# Nanobody variants against a helical face of a DUF86 protein

Target, a DUF86 domain-containing protein from Pseudomonadota: MKTSKKNLRTPDYLRHILDAIQQIEAYTSSMDYPAFQESRLILDAVVRNIEIIGEAARNISENDPAFTEQHANIPWEAMYAMRNRLAHGYFAVDARTVWQTIQDDLPELKGQISGVMKAD

Starting nanobody (VHH): EVQLVESGGGLVQAGGSLRLFCAASGFAVRDSHVAWLRQAPGKRREWVALIFGGVYTVYAKSVKDRFTISRDNAKNTVSLQMNSLKPEDTAIYFCAKLQGNFSESNASWGQGTQVTVSS

This is the structural model for those sequences.
Amino acid sequence: MKTSKKNLRTPDYLRHILDAIQQIEAYTSSMDYPAFQESRLILDAVVRNIEIIGEAARNISENDPAFTEQHANIPWEAMYAMRNRLAHGYFAVDARTVWQTIQDDLPELKGQISGVMKAD
Amino acid sequence: EVQLVESGGGLVQAGGSLRLFCAASGFAVRDSHVAWLRQAPGKRREWVALIFGGVYTVYAKSVKDRFTISRDNAKNTVSLQMNSLKPEDTAIYFCAKLQGNFSESNASWGQGTQVTVSS
Repeated sequence: MKTSKKNLRTPDYLRHILDAIQQIEAYTSSMDYPAFQESRLILDAVVRNIEIIGEAARNISENDPAFTEQHANIPWEAMYAMRNRLAHGYFAVDARTVWQTIQDDLPELKGQISGVMKAD
Repeated sequence: EVQLVESGGGLVQAGGSLRLFCAASGFAVRDSHVAWLRQAPGKRREWVALIFGGVYTVYAKSVKDRFTISRDNAKNTVSLQMNSLKPEDTAIYFCAKLQGNFSESNASWGQGTQVTVSS
């Protein structure tokens, strides 16, 4: 059983973000966009992991605002906003936007999150 | 070529307001992800506000409800209305065109405009 205490939970949420990024990489590393667009199963799995990223970022921001202020170069609010943007049209998920997140956003985010975890 | 030029900075008293402008060329702001970031002396650059392709706006907690990002497609500009300014808002403010949806990797940057808030 896990109790929610601000300082004890930030490292857990950071790990959740990294694990979700790694899972997305595992799902998509051998795909191009046409294959990604045609695979509803992979698209849904990626969206699920983006939701995990966004919720973890929200939890850090809400429970440990000193940490997010110390690391304000990381776009904590945008990670959660991306989750909400993807869910806005749940009937027709925008695969191009999801693909751009995978290709253009997640590599930098992975480095940023890994960096703050190693700085202990 | 992509270029962004910030303007509208200056000295303002605490509690005052200021409007920054970002003039864009080489791309259309209506189709782009544009952000305002700021850097205070001795601090890391921090996110202030972001507009996703003209649909969604996101703000840092420290400026939410005080700052408003908006765009003018006819003038191809993005602006930042800053109200209830505090001395801690003192910084160089940068406009950036993002390659991704929220990452600053490979972003195109302007040169920045100074905002100074006196007490």

Every structure and outcome here was computed, and nothing was measured at the bench. Residues are numbered sequentially along each chain, not by an antibody scheme.

The site was mostly helical. One target helix presented Glu77, Ala81, Met82 and Arg85 to the binder's CDR2. Another presented Thr101 and the acidic Asp104, Asp105 and Glu108 to CDR3. Alongside them, binder framework residues Glu46 and Trp47 lay against the target loop running from Ala72 to Pro75.

Each variant carried one substitution and was compared with the parent sequence, meaning the best design up to that point.

## CDR2 along the target's Glu77–Arg85 stretch

Y56W put a larger aromatic side chain in place of binder Tyr56, which rested against target Arg85. Computed binding went down, and the substitution was dropped. The variant had no reliable placement on the target, so its contacts could not explain the loss. Either ring can stack on arginine, but the indole may have fitted this spot less well.

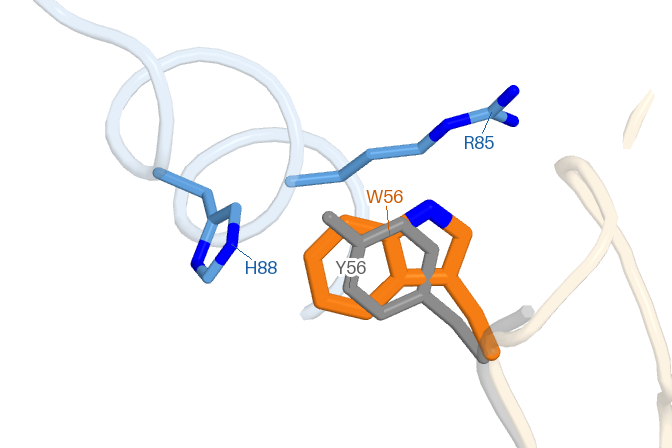
Y56W laid onto the parent's pose near target Arg85 and His88, with the old side chain gray, the new one orange and target residues blue. These views use one predicted model apiece and draw its polar contacts as dashes; a bond that most other predictions lack is treated as absent in the text.

V58I added a carbon to binder Val58, which touched target Glu77 and Ala81. This sent computed binding down, so valine stayed. No trustworthy bound arrangement emerged. Because alanine lets a partner approach a helix closely, there may have been little room for extra bulk.

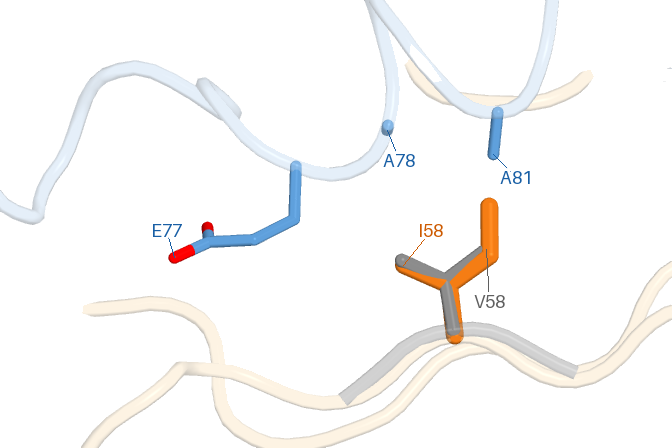
V58I superimposed on the parent's pose, with target Glu77, Ala78 and Ala81.

## CDR3 between the helices

Binder Phe102 sat among target Ala78, Met79, Met82, Thr101, Asp105 and Leu109, and its backbone hydrogen-bonded to that aspartate. With F102N, computed binding fell and the parent sequence was retained. The variant's position was uncertain, but a small polar amide would be expected to fill this largely nonpolar pocket poorly.

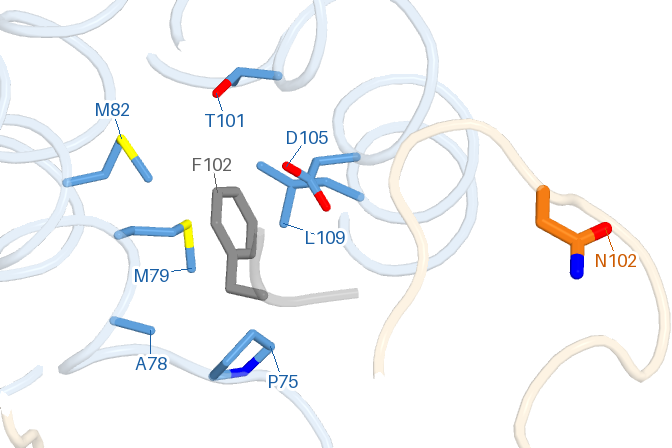
F102N overlaid on the parent's pose among target Ala78, Met79, Met82, Thr101, Asp105 and Leu109.

Q99L exchanged binder Gln99, which lay against target Asp104, for a hydrophobic residue. Computed binding dropped, and glutamine was kept. The complex could not be modelled with confidence. Leucine may have shielded the target carboxylate from water while offering nothing polar in return.

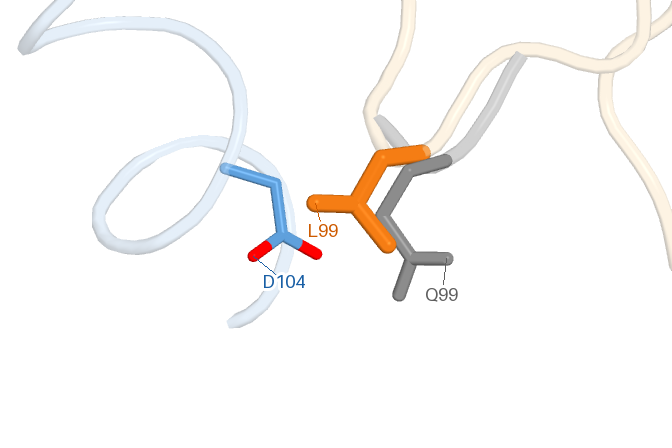
Q99L beside target Asp104.

F102K placed a flexible, positively charged chain where the binder's phenyl ring met the target's methionines, Leu109 and Asp105. The result was a fall in computed binding, and Phe102 remained. No dependable pose was found. Although acidic target residues were nearby, this variant and the asparagine together suggested that the pocket preferred nonpolar bulk.

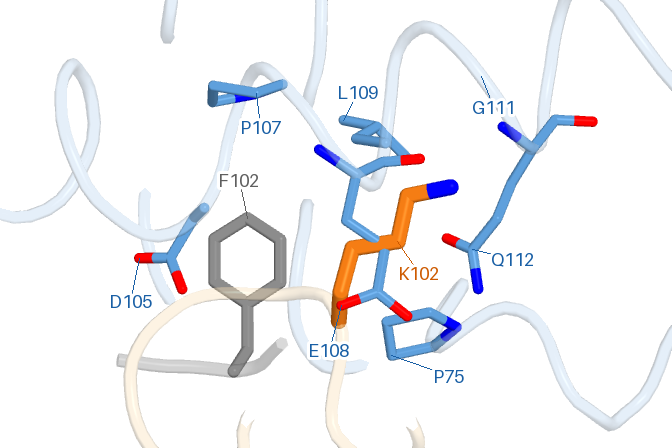
F102K laid onto the parent's pose, with target residues including Pro75, Asp105, Glu108 and Leu109.

## CDR2 around target Ala81 and Arg85

F52W enlarged the ring of binder Phe52, which covered target Ala81 and Met82. Computed binding went up sharply, and the variant became the parent sequence. Trp52 kept those contacts and also reached target Arg85, while binder Phe102 lost touch with target Met82. The broader indole probably covered more of the helix and offered the arginine an electron-rich face.

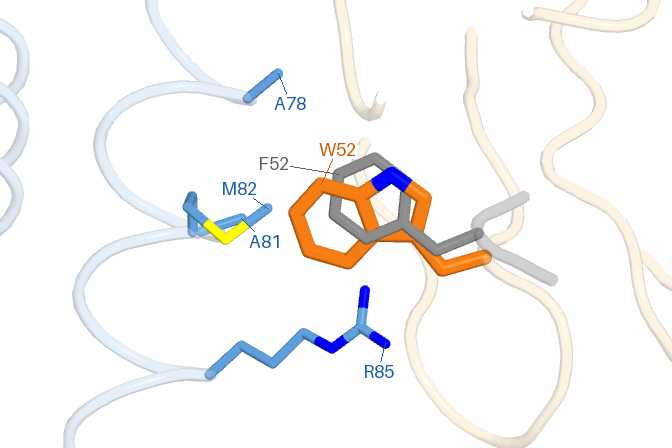
F52W against target Ala78, Ala81, Met82 and Arg85.

V58Y introduced a phenol ring where binder Val58 met target Glu77 and Ala81. Computed binding fell steeply, and the substitution was discarded. The variant found no convincing position on the target. As with isoleucine, crowding against the helix was a plausible cause.

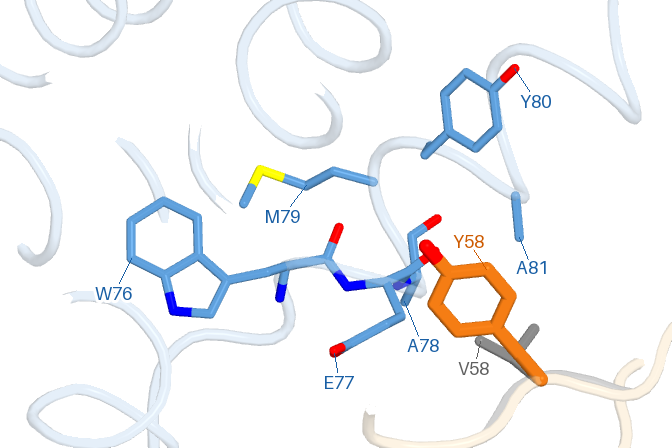
V58Y superimposed on the parent's pose beside target Trp76 through Ala81.

Y56E replaced binder Tyr56, still leaning on target Arg85, with an acidic residue. Computed binding rose, and Glu56 was carried forward with Trp52. The glutamate stayed against the arginine and formed a salt bridge with it, and binder Phe102 regained its contact with target Met82. Given the loss with tryptophan here, complementary charge seemed to matter more than aromatic surface.

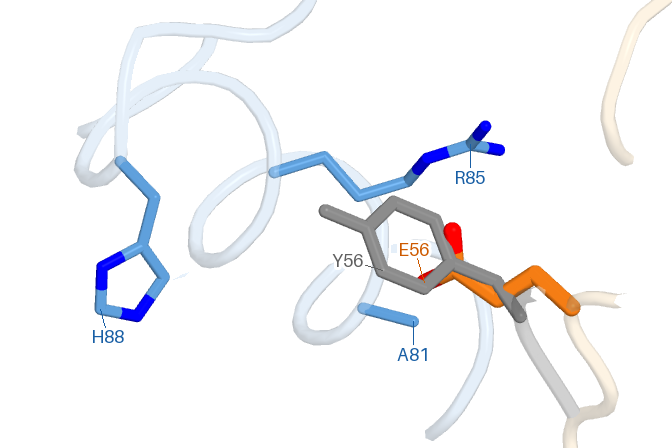
Y56E with target Ala81, Arg85 and His88.

## CDR3 over the acidic patch

Binder Gly100 only grazed target Asp104 and Asp105, and G100E gave it a negatively charged side chain. Computed binding went far down, so glycine stayed. There was no reliable complex to inspect. Repulsion from the aspartates was a likely factor, though the loop may also have needed glycine's small size or backbone freedom.

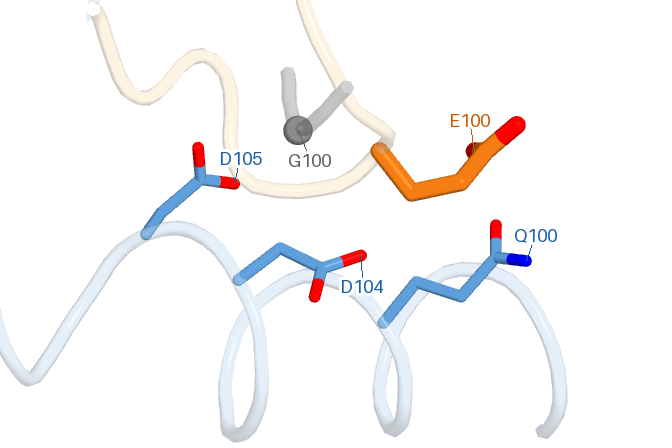
G100E overlaid on the parent's pose near target Gln100, Asp104 and Asp105.

S103E altered binder Ser103, which hydrogen-bonded to target Glu108 and to the backbone of target Asp104. The serine also lay against target Asp105 and bonded to it through its own backbone. A large drop in computed binding followed, and the variant was set aside. Its placement was unresolved, but trading a hydroxyl donor for a carboxylate among acids probably turned attraction into repulsion.

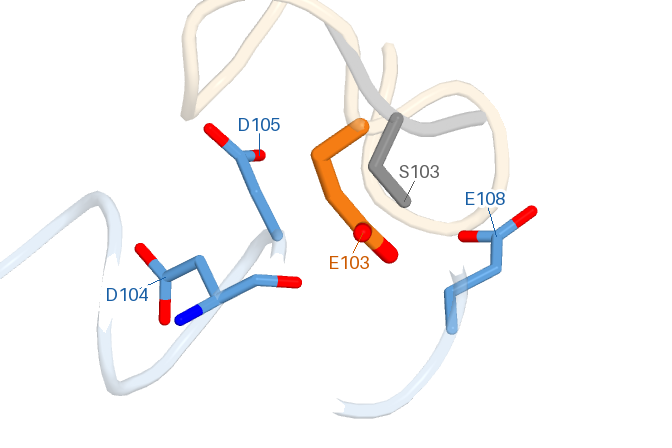
S103E among target Asp104, Asp105 and Glu108.

E104D shortened binder Glu104, whose backbone hydrogen-bonded to target Glu108 while their negative charges sat close together. Computed binding was essentially unchanged, and the parent sequence stood. The new aspartate lacked the backbone bond and remained near the same target glutamate. Shortening the chain apparently left the charge mismatch unrelieved.

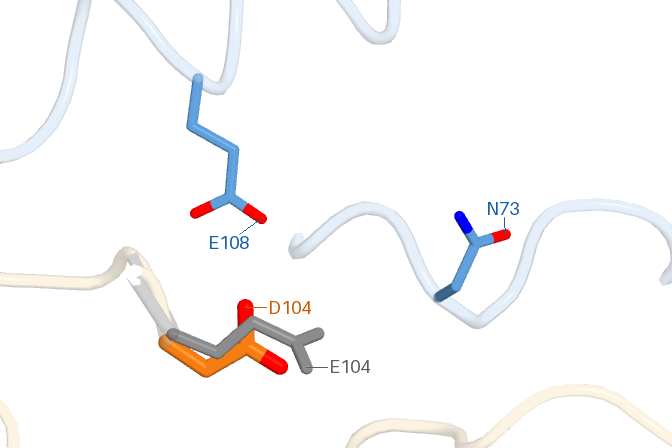
E104D with target Asn73 and Glu108.

## Close contacts on both helices

V58A trimmed binder Val58, which in this parent sequence touched target Glu77, Ala78 and Ala81. Computed binding declined, so valine was retained. The alanine reached only target Ala78. Binder Trp52 also lost contact with target Met82, and binder Phe102 with target Ala78 and Thr101. Since both smaller and larger residues fared worse, valine appeared to be the size that seated this face against the helix.

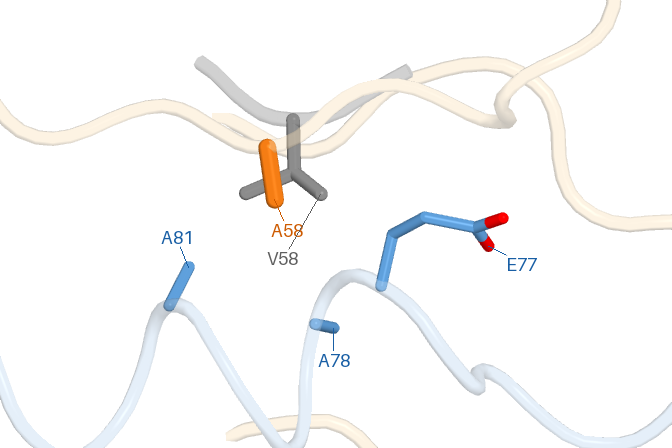
V58A facing target Glu77, Ala78 and Ala81.

S103D put a short acid in place of binder Ser103, the hydrogen-bond partner of target Asp104, Asp105 and Glu108. It took computed binding down and was not kept. The aspartate touched those same residues and preserved the backbone bond to target Asp105, but the serine's side-chain bonds were gone and a negative charge now lay near target Glu108. Both acidic substitutions thus pointed to a preference for a neutral donor here.

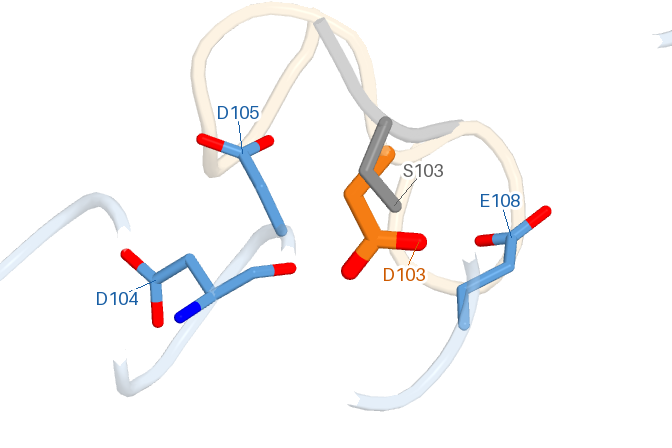
S103D beside target Asp104, Asp105 and Glu108.

W52Q swapped the indole of binder Trp52, spread across target Ala81, Met82 and Arg85, for a flexible amide. Computed binding plunged, and tryptophan stayed. The glutamine made only a glancing contact with target Arg85. Elsewhere, binder Arg44 came away from target Asn73, and binder Phe102 from target Met82. The results at position 52 were consistent with a need for broad aromatic coverage.

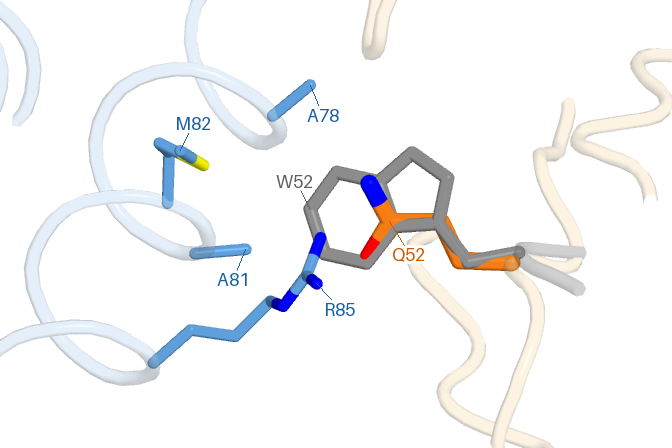
W52Q with target Ala78, Ala81, Met82 and Arg85.

## CDR1 and CDR3 near target Arg85 and Gln100

H33N changed binder His33, a CDR1 residue with no persistent target contact. Computed binding went up, and Asn33 joined the parent sequence. It merely brushed target Arg85 and Gln100, so direct contacts did not explain the gain. The smaller side chain may have helped the neighbouring binder loops settle.

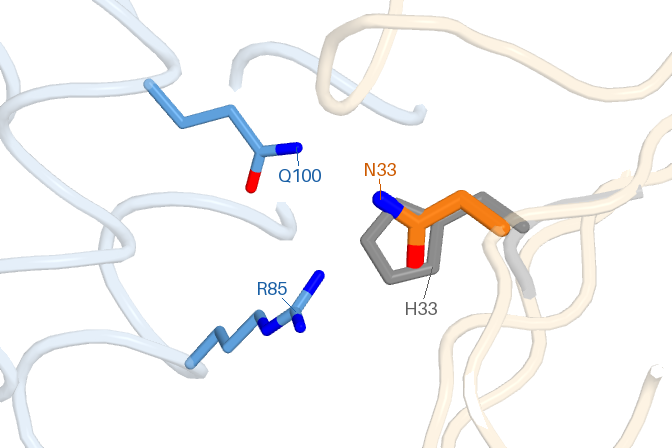
H33N near target Arg85 and Gln100.

N101S shortened binder Asn101, which touched target Met82 and hydrogen-bonded to target Arg85, Thr101 and the backbone of Thr97. Its own backbone bonded to target Asp105. Computed binding moved down, and asparagine was kept. Serine preserved only the bond to Asp105. Binder Trp47 lost its hold on target Asn73 and met target Glu77, while binder Phe102 lost target Thr101. Serine was probably too short to bridge the helices as the amide had.

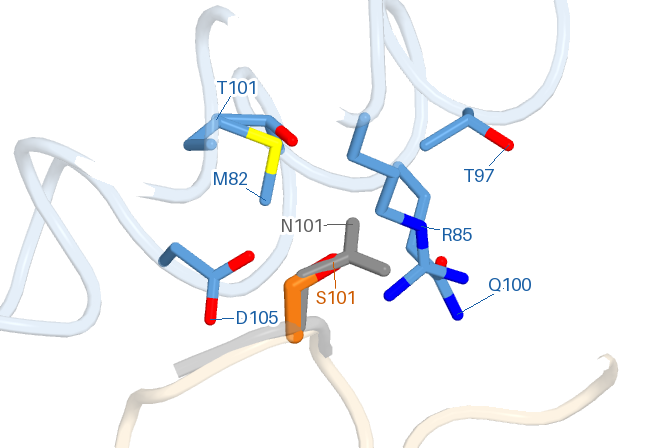
N101S among target Met82, Arg85, Thr97, Thr101 and Asp105.

## The whole interface

The best design overall carried H33N/F52W/Y56E, and its computed binding was far above that of the starting nanobody.

Final sequence: EVQLVESGGGLVQAGGSLRLFCAASGFAVRDSNVAWLRQAPGKRREWVALIWGGVETVYAKSVKDRFTISRDNAKNTVSLQMNSLKPEDTAIYFCAKLQGNFSESNASWGQGTQVTVSS

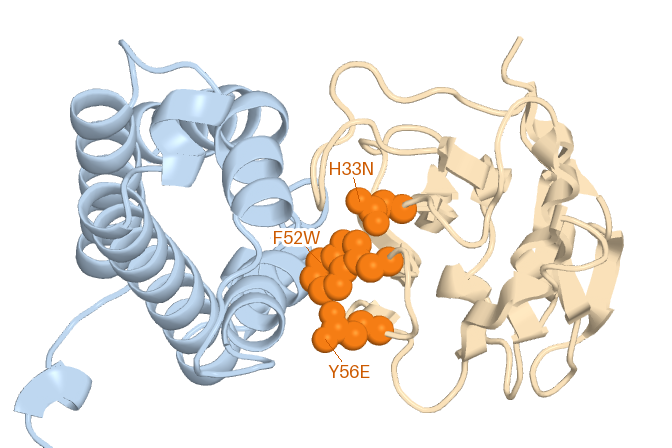
The final complex, with the target pale blue, the binder pale orange and the H33N/F52W/Y56E side chains as orange spheres.

The predictions favored a binder anchored by aromatic side chains: tryptophan at position 52 across target Ala81, Met82 and Arg85, and phenylalanine at 102 in the pocket between the helices. In CDR2 they also favored valine at 58 for a close fit and glutamate at 56 to complement target Arg85. Asparagine was preferred over histidine at binder position 33, for reasons that remained unclear. Binder framework residues Arg44, Glu46 and Trp47 lined the target loop, although no substitution tested them.

Over the target's acidic patch, the predictions favored neutral binder residues: glutamine at 99, glycine at 100, a bridging asparagine at 101 and a hydrogen-bonding serine at 103. Binder position 104 accepted either acid about equally. The binder changes to avoid, by the same predictions, were new negative charge at 100 or 103, polar replacements for either aromatic anchor, leucine at 99, tryptophan at 56, a shorter side chain at 101, and a larger or smaller residue at 58.